The target was a RING-type E3 ubiquitin transferase from Magnoliopsida.

Target sequence: MENRTGLTYMNRKLSGLTVTDDSSSAFSDCNSDRSGEFPPSSSENRRLFLSRAAENPDDLIRYLVSHLDSSSSSVDEQKQAAMEIRLLTKDKPENRIKLARAGAIKPLISLVSSSDAQLQEHGVTAVLNLSLCDENKELIASSGAIKPLVRALKSGTPTAKENAACALLRLSQIEDNKIAIGRSGAIPHLVSLLETGGFRGKKDAATALYSLCSAKENKTRAVEAGVVKPLVELMADFDSNMVDKAAYVMNLLMSAAEAKPAVVEEGGVPVLVEIVEVGTQRQKEMGVSILLQLCEESVVYRTMVAREGAIAPVVALSQSSKSRAKLKAEALIEILRRPRQQQQQQQLDCNRI

Starting minibinder sequence: SDEDEEIEKQGADLLNALDFMEDDIDDDDKDFAAVFNSFKDYAASLIDSGKATLEILKIFNEKMKELLKILDELFDKKRQQ

Predicted starting complex, target first:
Amino acid sequence: MENRTGLTYMNRKLSGLTVTDDSSSAFSDCNSDRSGEFPPSSSENRRLFLSRAAENPDDLIRYLVSHLDSSSSSVDEQKQAAMEIRLLTKDKPENRIKLARAGAIKPLISLVSSSDAQLQEHGVTAVLNLSLCDENKELIASSGAIKPLVRALKSGTPTAKENAACALLRLSQIEDNKIAIGRSGAIPHLVSLLETGGFRGKKDAATALYSLCSAKENKTRAVEAGVVKPLVELMADFDSNMVDKAAYVMNLLMSAAEAKPAVVEEGGVPVLVEIVEVGTQRQKEMGVSILLQLCEESVVYRTMVAREGAIAPVVALSQSSKSRAKLKAEALIEILRRPRQQQQQQQLDCNRI
Amino acid sequence: SDEDEEIEKQGADLLNALDFMEDDIDDDDKDFAAVFNSFKDYAASLIDSGKATLEILKIFNEKMKELLKILDELFDKKRQQ
């Protein structure tokens, strides 16, 4: 009863929270502010059209979708239509469904494949907005969005790369899509974005990798793509504001056997020990979790970690931590002392007759 | 027991996911941050005290999904500014 009372309270607080305005406000915004965005020579016809679209929003949607087609519209007209679809779908979930039902998905995916960089950015961002609707996620993937998004992630502008990573993240919220995205070759390009992107791109890549690597086969793909190197580099850079995210991704990967030697090869042991020494409380606890997994079945790695000076800071954390974090710290301390026990037993065995 | 081990694993996964989400919360989104932190603190209290059950963790995962949807919209709205 106590637990259910607490959940009822949380339910009420969650129900009172929303980021979206009135469901009709996107069409109101289209009417009031957008008449000036069109060329002057067509401004009276656009004004009349926008007035009629306010009375029948479905006409506006059909108009915009029809202007995504390269065979009937110029590149500038396609850009304008894609931009307006982005605005209509930004804050209004019902418009995301309406645009999908009007057939926007496949034309927008074609824009993601465009050689025009700006048109590609608009297409990627519109697909991202539509993917915020759960009902659209499977349709976007089944319409063939994953491969074009992976290409945008590989070779797009910095903005297109970031938005492609976010679109793939949103699609990955459906479990079957995690597998499809992993098999599409996305993970090496997410690793590249994590390594070479700006701060926003690194965050987007880390978040997408965290989601994808909840699937076991994608953990292996990420390690094989070299993800451990940029994760260690980010964990070592306390000024990056990426230490926590990099550590959470690393901790998730540690259940893949191949991650452990990769962490050692990339110099992760000194970095993790430093995190346990000087990190925030949360960072220290994550560092211990990673080190414990590294050491569970390897005498060599236990020796390396102990030699780096891990025991003293882990003891300190065990004394300041509660519950699960304390148990992990105590387990790590016990494991780090096993090499000494083995050396004593080997010496005793050598002395027997 | 096997059920106790599964509860511990799912509880840790939930709390790690909530911590990962918290890093994306903008300081300017104070109302969302307050609700999110209240939920995380409550979930952590039950999980760390050993009072969570598989049924409670399922409910927590559903609520985390609702929070994630709101966070995603806040994040993407700012990205397009």
């Amino acid at each position: 009863m106590e637990n259910r009372t607490g959940l009822t309270y949380m339910n009420r607080k969650l129900s009172g929270l929303t980021v979206t305005d009135d469901s009709s406000s996107a069409f109101s915004d289209c009417n009031s502010d957008r008449s000036g965005e069109f060329p002057p020579s067509s401004s009276e016809n656009r004004r009349l059209f926008l007035s009629r679209a306010a009375e029948n929003p479905d006409d506006l949607i059909r108009y915009l979708v029809s202007h995504l087609d390269s065979s009937s519209s110029s590149v500038d007209e396609q850009k304008q239509a894609a931009m307006e679809i982005r605005l209509l779908t930004k804050d209004k979930p019902e418009n995301r469904i309406k645009l999908a039902r009007a057939g926007a998905i496949k034309p927008l995916i074609s824009l993601v494949s465009s050689s025009d960089a700006q048109l590609q950015e608009h297409g990627v961002t519109a697909v991202l907005n539509l993917s915020l609707c759960d009902e659209n996620k499977e349709l976007i993937a089944s319409s063939g969005a994953i491969k074009p998004l992976v290409r945008a992630l590989k070779s797009g502008t910095p903005t297109a790369k970031e938005n492609a990573a976010c679109a793939l993240l949103r699609l990955s919220q459906i479990e079957d899509n995690k597998i499809a995205i992993g098999r599409s070759g996305a993970i090496p390009h997410l690793v590249s974005l994590l390594e070479t992107g700006g701060f926003r791109g690194k965050k987007d890549a880390a978040t997408a990798l965290y989601s994808l690597c909840s699937a076991k086969e994608n953990k292996t793909r990420a390690v094989e793509a070299g993800v451990v190197k940029p994760l260690v580099e980010l964990m070592a850079d306390f000024d990056s504001n990426m230490v926590d995210k990099a550590a959470y991704v690393m901790n998730l990967l540690m259940s893949a056997a191949e991650a452990k030697p990769a962490v050692v090869e990339e110099g992760g042991v000194p970095v993790l020990v430093e995190i346990v020494e000087v990190g925030t409380q949360r960072q220290k606890e994550m560092g211990v979790s990673i080190l414990l997994q590294l050491c569970e079945e390897s005498v060599v790695y236990r020796t390396m970690v102990a030699r780096e000076g891990a025991i003293a800071p882990v003891v300190a954390l065990s004394q300041s931590s509660k519950s699960r974090a304390k148990l992990k710290a105590e387990a790590l301390i016990e494991i780090l002392r096993r090499p000494r026990q083995q050396q004593q037993q080997q010496q005793l065995d050598c002395n027997r007759i | 027991s096997d059920e106790d081990e599964e509860i511990e694993k799912q509880g840790a996964d939930l709390l790690n996911a909530l911590d990962f989400m918290e890093d994306d919360i903008d300081d300017d989104d104070k109302d969302f941050a307050a609700v999110f932190n209240s939920f995380k603190d409550y979930a952590a209290s039950l999980i760390d005290s050993g009072k969570a059950t598989l049924e409670i963790l399922k409910i927590f995962n559903e609520k985390m999904k609702e929070l994630l949807k709101i966070l995603d919209e806040l994040f993407d709205k700012k990205r397009q500014q």

All structures and binding effects described here were computed, not observed.

The first design made the substitution F20L in helix 1 of the binder, where Phe20 lay against the target's Thr207, Tyr210, Lys245 and Tyr248. For binding, F20L was predicted to be severely detrimental, and the starting sequence remained the baseline. The variant could not be placed reliably on the target. Leucine is hydrophobic too, but it probably could not replace a broad aromatic ring among the tyrosines.

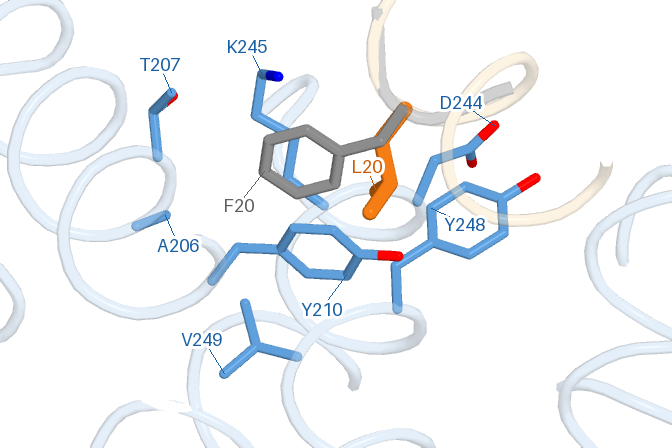
F20L overlaid on the baseline pose near target Thr207, Tyr210 and Tyr248, with the old side chain gray, the new one orange and target residues blue. These views use one predicted model apiece and draw its polar contacts as dashes; a bond that most other predictions lack is treated as absent in the text.

K77D reversed a charge in helix 3, where the binder's Lys77 rested against target Lys90 and Asp91. Predicted affinity decreased relative to the baseline, and the substitution was dropped. Asp77 lost that packing and sat close to the like charge of Asp91, suggesting repulsion between the carboxylates.

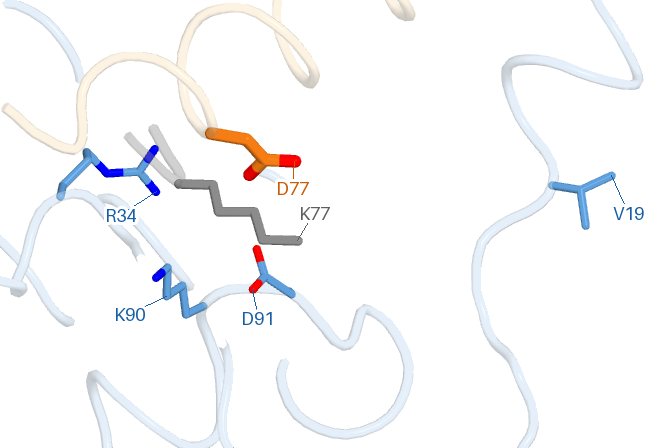
K77D with target Lys90 and Asp91.

F20D put an acid in place of the helix 1 ring that contacted target Tyr210, Lys245 and Tyr248. The model suggested that this left affinity far lower than before, so Phe20 stayed. No dependable binding arrangement emerged. Despite the nearby lysine, aspartate was presumably too small for the site and costly to strip of water.

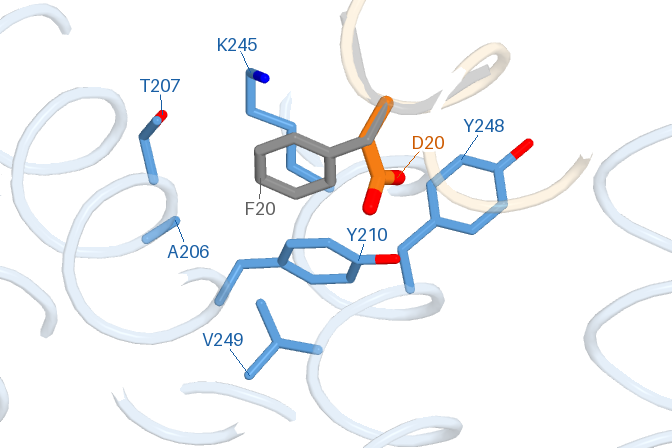
F20D overlaid on the baseline pose near target Tyr210, Lys245 and Tyr248.

D23L replaced a helix 1 aspartate that leaned on target Lys245 without forming a salt bridge. In the model, it appeared to leave the binder better at binding the target, and this design became the baseline. Leu23 packed against target Asp244, Lys245, Tyr248 and Arg282, although the binder's Asp19 lost its hydrogen bond to Tyr248. Charged side chains have nonpolar stems, which leucine may have exploited while also removing a negative charge near Asp244.

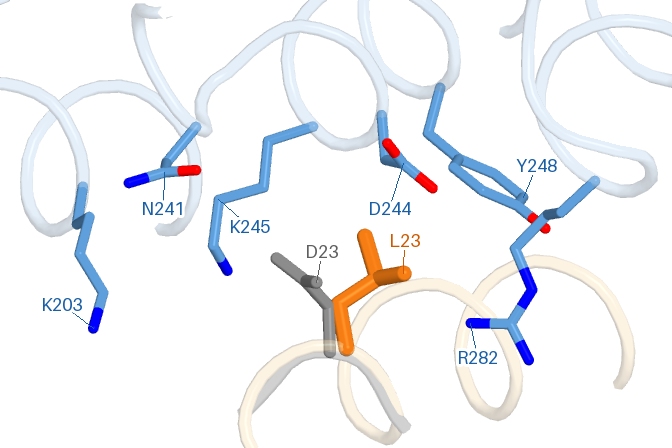
D23L with target Asp244, Lys245, Tyr248 and Arg282.

F20V was made on this baseline, in which the binder's Phe20 touched target Ala206 and Val249 as well as its earlier partners. After F20V, the binder was expected to hold the target far more loosely, and the design was set aside. Its position on the target was uncertain. Valine, short and branched near the backbone, likely could not reach across the surface that the ring had covered.

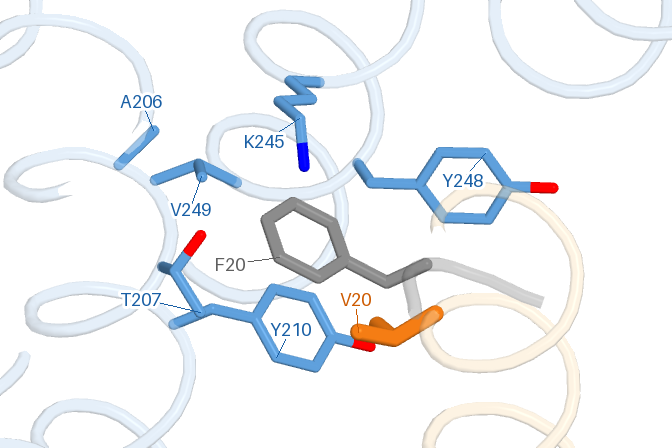
F20V overlaid on the baseline pose near target Ala206, Tyr210, Tyr248 and Val249.

F20S exchanged the same ring, seated against target Tyr210 and Tyr248, for a small polar side chain. Predicted engagement of the target was greatly reduced, and the baseline stood. Again there was no trustworthy complex to inspect. Since nonpolar, acidic and polar replacements had all fared badly, the site seemed to depend on the size and flat shape of phenylalanine.

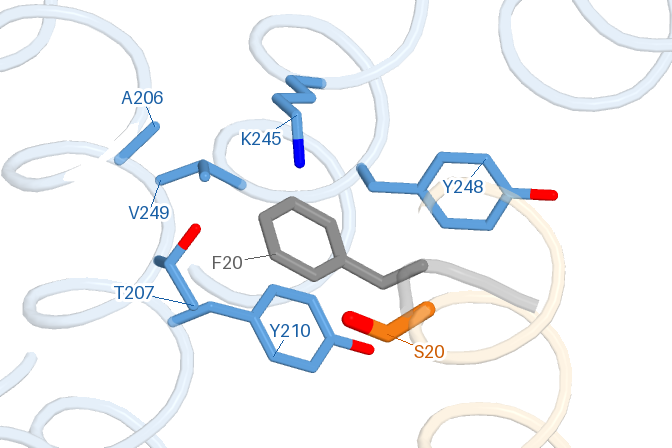
F20S overlaid on the baseline pose near target Thr207, Tyr210 and Tyr248.

A12E altered a helix 1 alanine that had no persistent contact with the target. For binding, it was predicted to be highly beneficial, and it joined D23L in the baseline. Glu12 formed a salt bridge with target Lys328, apparently spanning a gap that alanine could not. Elsewhere, the binder's Asp19 regained its hydrogen bond to target Tyr248, while Leu23 lost contact with that ring and binder Asp24 lost its salt bridge to target Lys203. The new ion pair was the likeliest source of the gain.

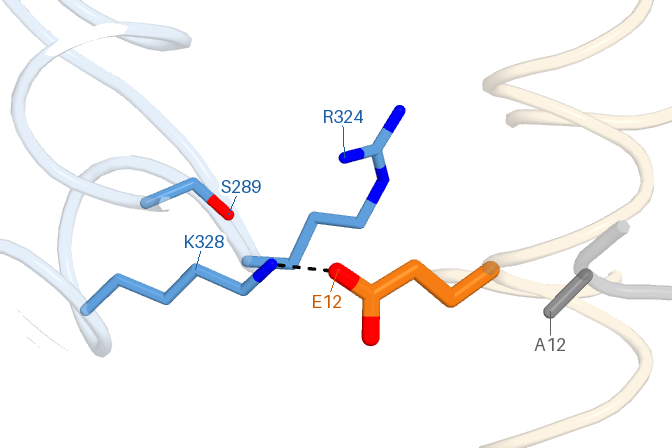
A12E with target Ser289, Arg324 and Lys328.

D76H changed a helix 3 aspartate that, in this baseline, packed against target Leu132. Computed affinity increased, and the substitution was carried forward with A12E and D23L. His76 nestled against target Lys90, Leu128, Asn129 and Leu132, hydrogen bonding to Asn129 and the backbone of Lys90. The backbones of binder Lys77 and Arg79 also bonded to Lys90, while binder Gln80 gave up its contacts with Lys90 and Asn129. An imidazole offers both a flat face and polar nitrogens, which probably suited this mixed surface.

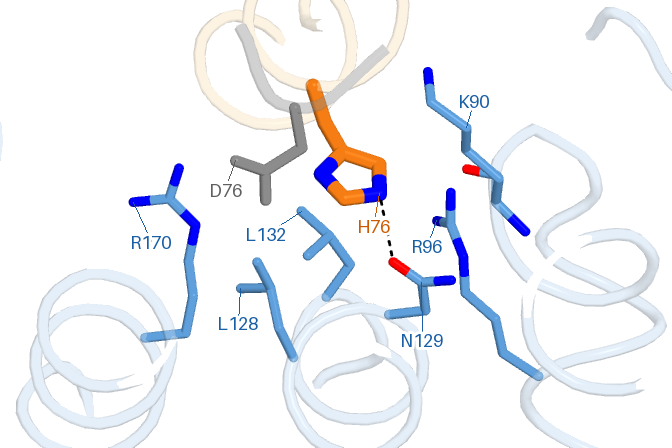
D76H with target Lys90, Leu128, Asn129 and Leu132.

I56H replaced a helix 3 isoleucine with no regular partner on the target. The model suggested that affinity stayed about where it was, and Ile56 was retained. His56 touched target Asn3 and hydrogen bonded to it, but other contacts lapsed, including the packing of binder His76 against target Asn129. These changes may have cancelled, or the new bond may merely have replaced one to water.

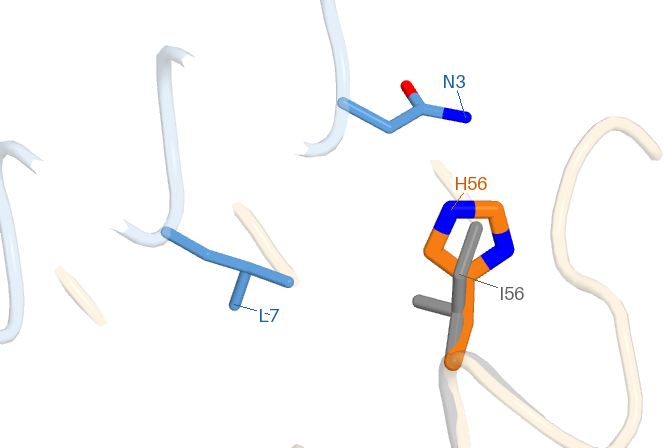
I56H with target Asn3 and Leu7.

K51Q removed the charge of a binder loop lysine that made no lasting target contact. In the model, the binder appeared no better or worse at binding, and the baseline was unchanged. Gln51 only grazed target Asn3, consistent with a peripheral position where either polar side chain could remain in solvent.

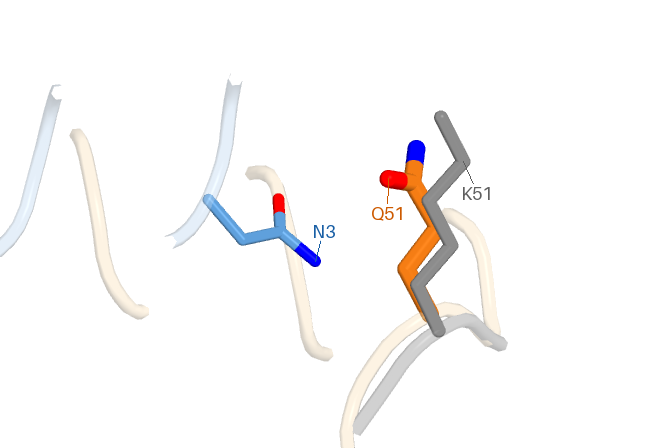
K51Q with target Asn3.

E8K reversed the charge of a helix 1 glutamate that did not consistently touch the target. After E8K, the binder was predicted to hold on far more loosely than the baseline, so Glu8 was kept. Lys8 found no stable partner either, but the salt bridge from binder Glu12 to target Lys328 disappeared. Direct contacts at position 8 did not explain the loss. A positive charge one turn from Glu12 may have weakened attraction to the target's basic patch at Arg324 and Lys328.

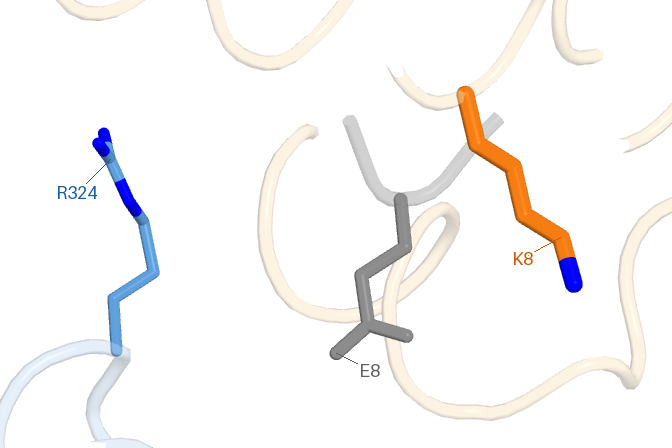
E8K with target Arg324.

F32P placed proline in helix 2, where the binder's Phe32 just brushed target Leu17. Modelled engagement was reduced relative to the baseline, and the substitution was not adopted. Pro32 packed against Leu17, yet binder His76 lost its packing against target Lys90 and Asn129. Proline restricts the backbone and lacks an amide hydrogen, so it may have disturbed the helix and the seating of the binder.

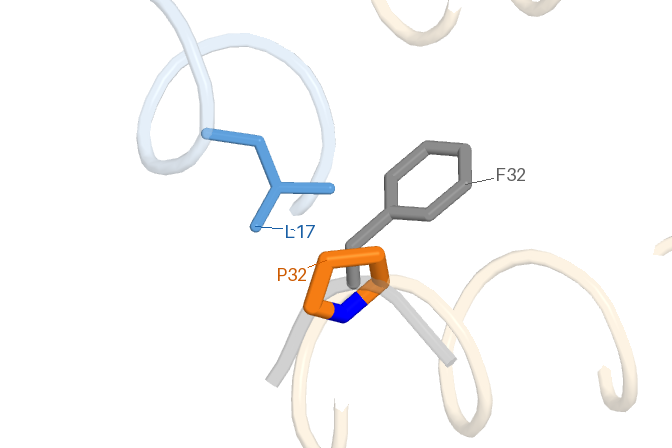
F32P with target Leu17.

D72F replaced a helix 3 aspartate that formed a salt bridge with target Arg170 and a hydrogen bond with Gln173. For binding, it was computed to be strongly detrimental, and Asp72 stayed. Phe72 lay against target Leu169 and Gln173, but both polar interactions were gone, and binder His76 lost its hold on target Lys90. Nonpolar packing seemed a poor exchange for a well-placed carboxylate.

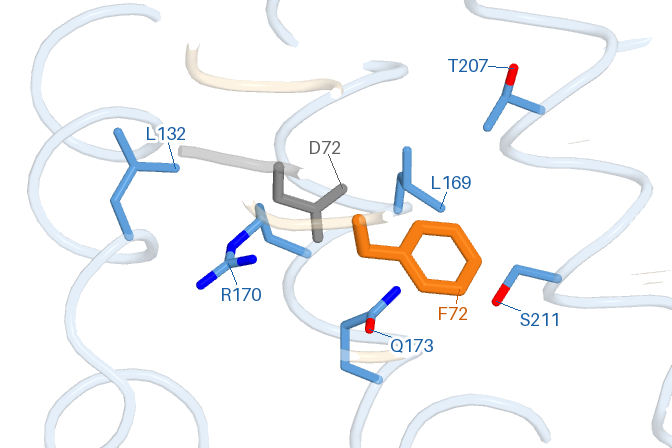
D72F with target Leu169, Arg170 and Gln173.

R79W lay in the binder's C-terminal loop. Arg79 formed a salt bridge with target Asp204, packed against Arg200 despite their like charges, and bonded through its backbone to Lys90. Predicted affinity decreased sharply, and the baseline was kept. Trp79 still contacted Arg200, but the salt bridge vanished, the binder shifted, and its His76 lost hydrogen bonds to Lys90. Pairing with Asp204 had probably anchored this end of the binder, outweighing any repulsion from Arg200.

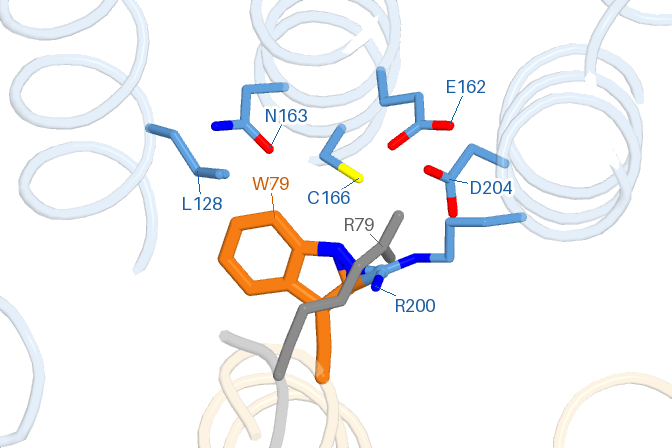
R79W with target Asn163, Arg200 and Asp204.

The best design overall was A12E+D23L+D76H, which had a confidently modelled interface and was predicted to bind far better than the start.

Its sequence: SDEDEEIEKQGEDLLNALDFMELDIDDDDKDFAAVFNSFKDYAASLIDSGKATLEILKIFNEKMKELLKILDELFHKKRQQ

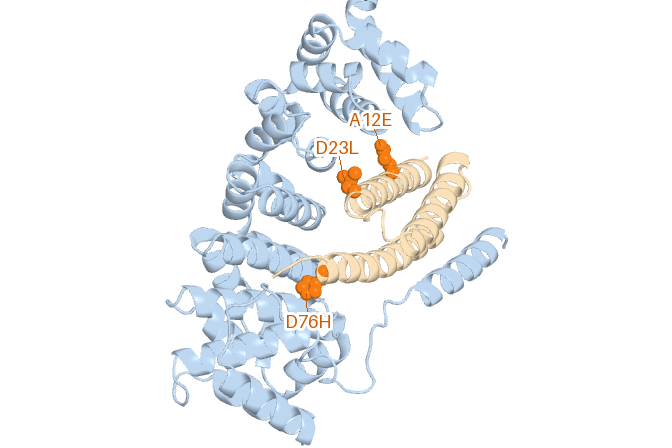
The whole final complex, with the target pale blue, the binder pale orange and the side chains of A12E+D23L+D76H as orange spheres.

Against this target, the predictions favored a binder anchored through helix 1 and the end of helix 3. Helix 1 did best with phenylalanine at position 20 against target Tyr210 and Tyr248, leucine at 23 against Asp244 and Lys245, and glutamate at 12 facing Lys328, with the acid at 8 preserved. At the other end, the preferred residues were aspartate at 72 for target Arg170 and Gln173, histidine at 76 for the surface around Lys90 and Asn129, and arginine at 79 for Asp204. The binder's Tyr42, Ile59, Phe60 and Leu67 covered the target's Leu7 and Leu14, although their importance went untested.

The predictions disfavored smaller, nonaromatic residues at binder position 20, charge reversal at 8 or 77, proline at 32, and aromatic rings in place of the salt bridges at 72 and 79. The substitutions tried at 51 and 56 made little difference. Added contacts appeared to help most when the side chain matched the local chemistry and left the main anchors in place.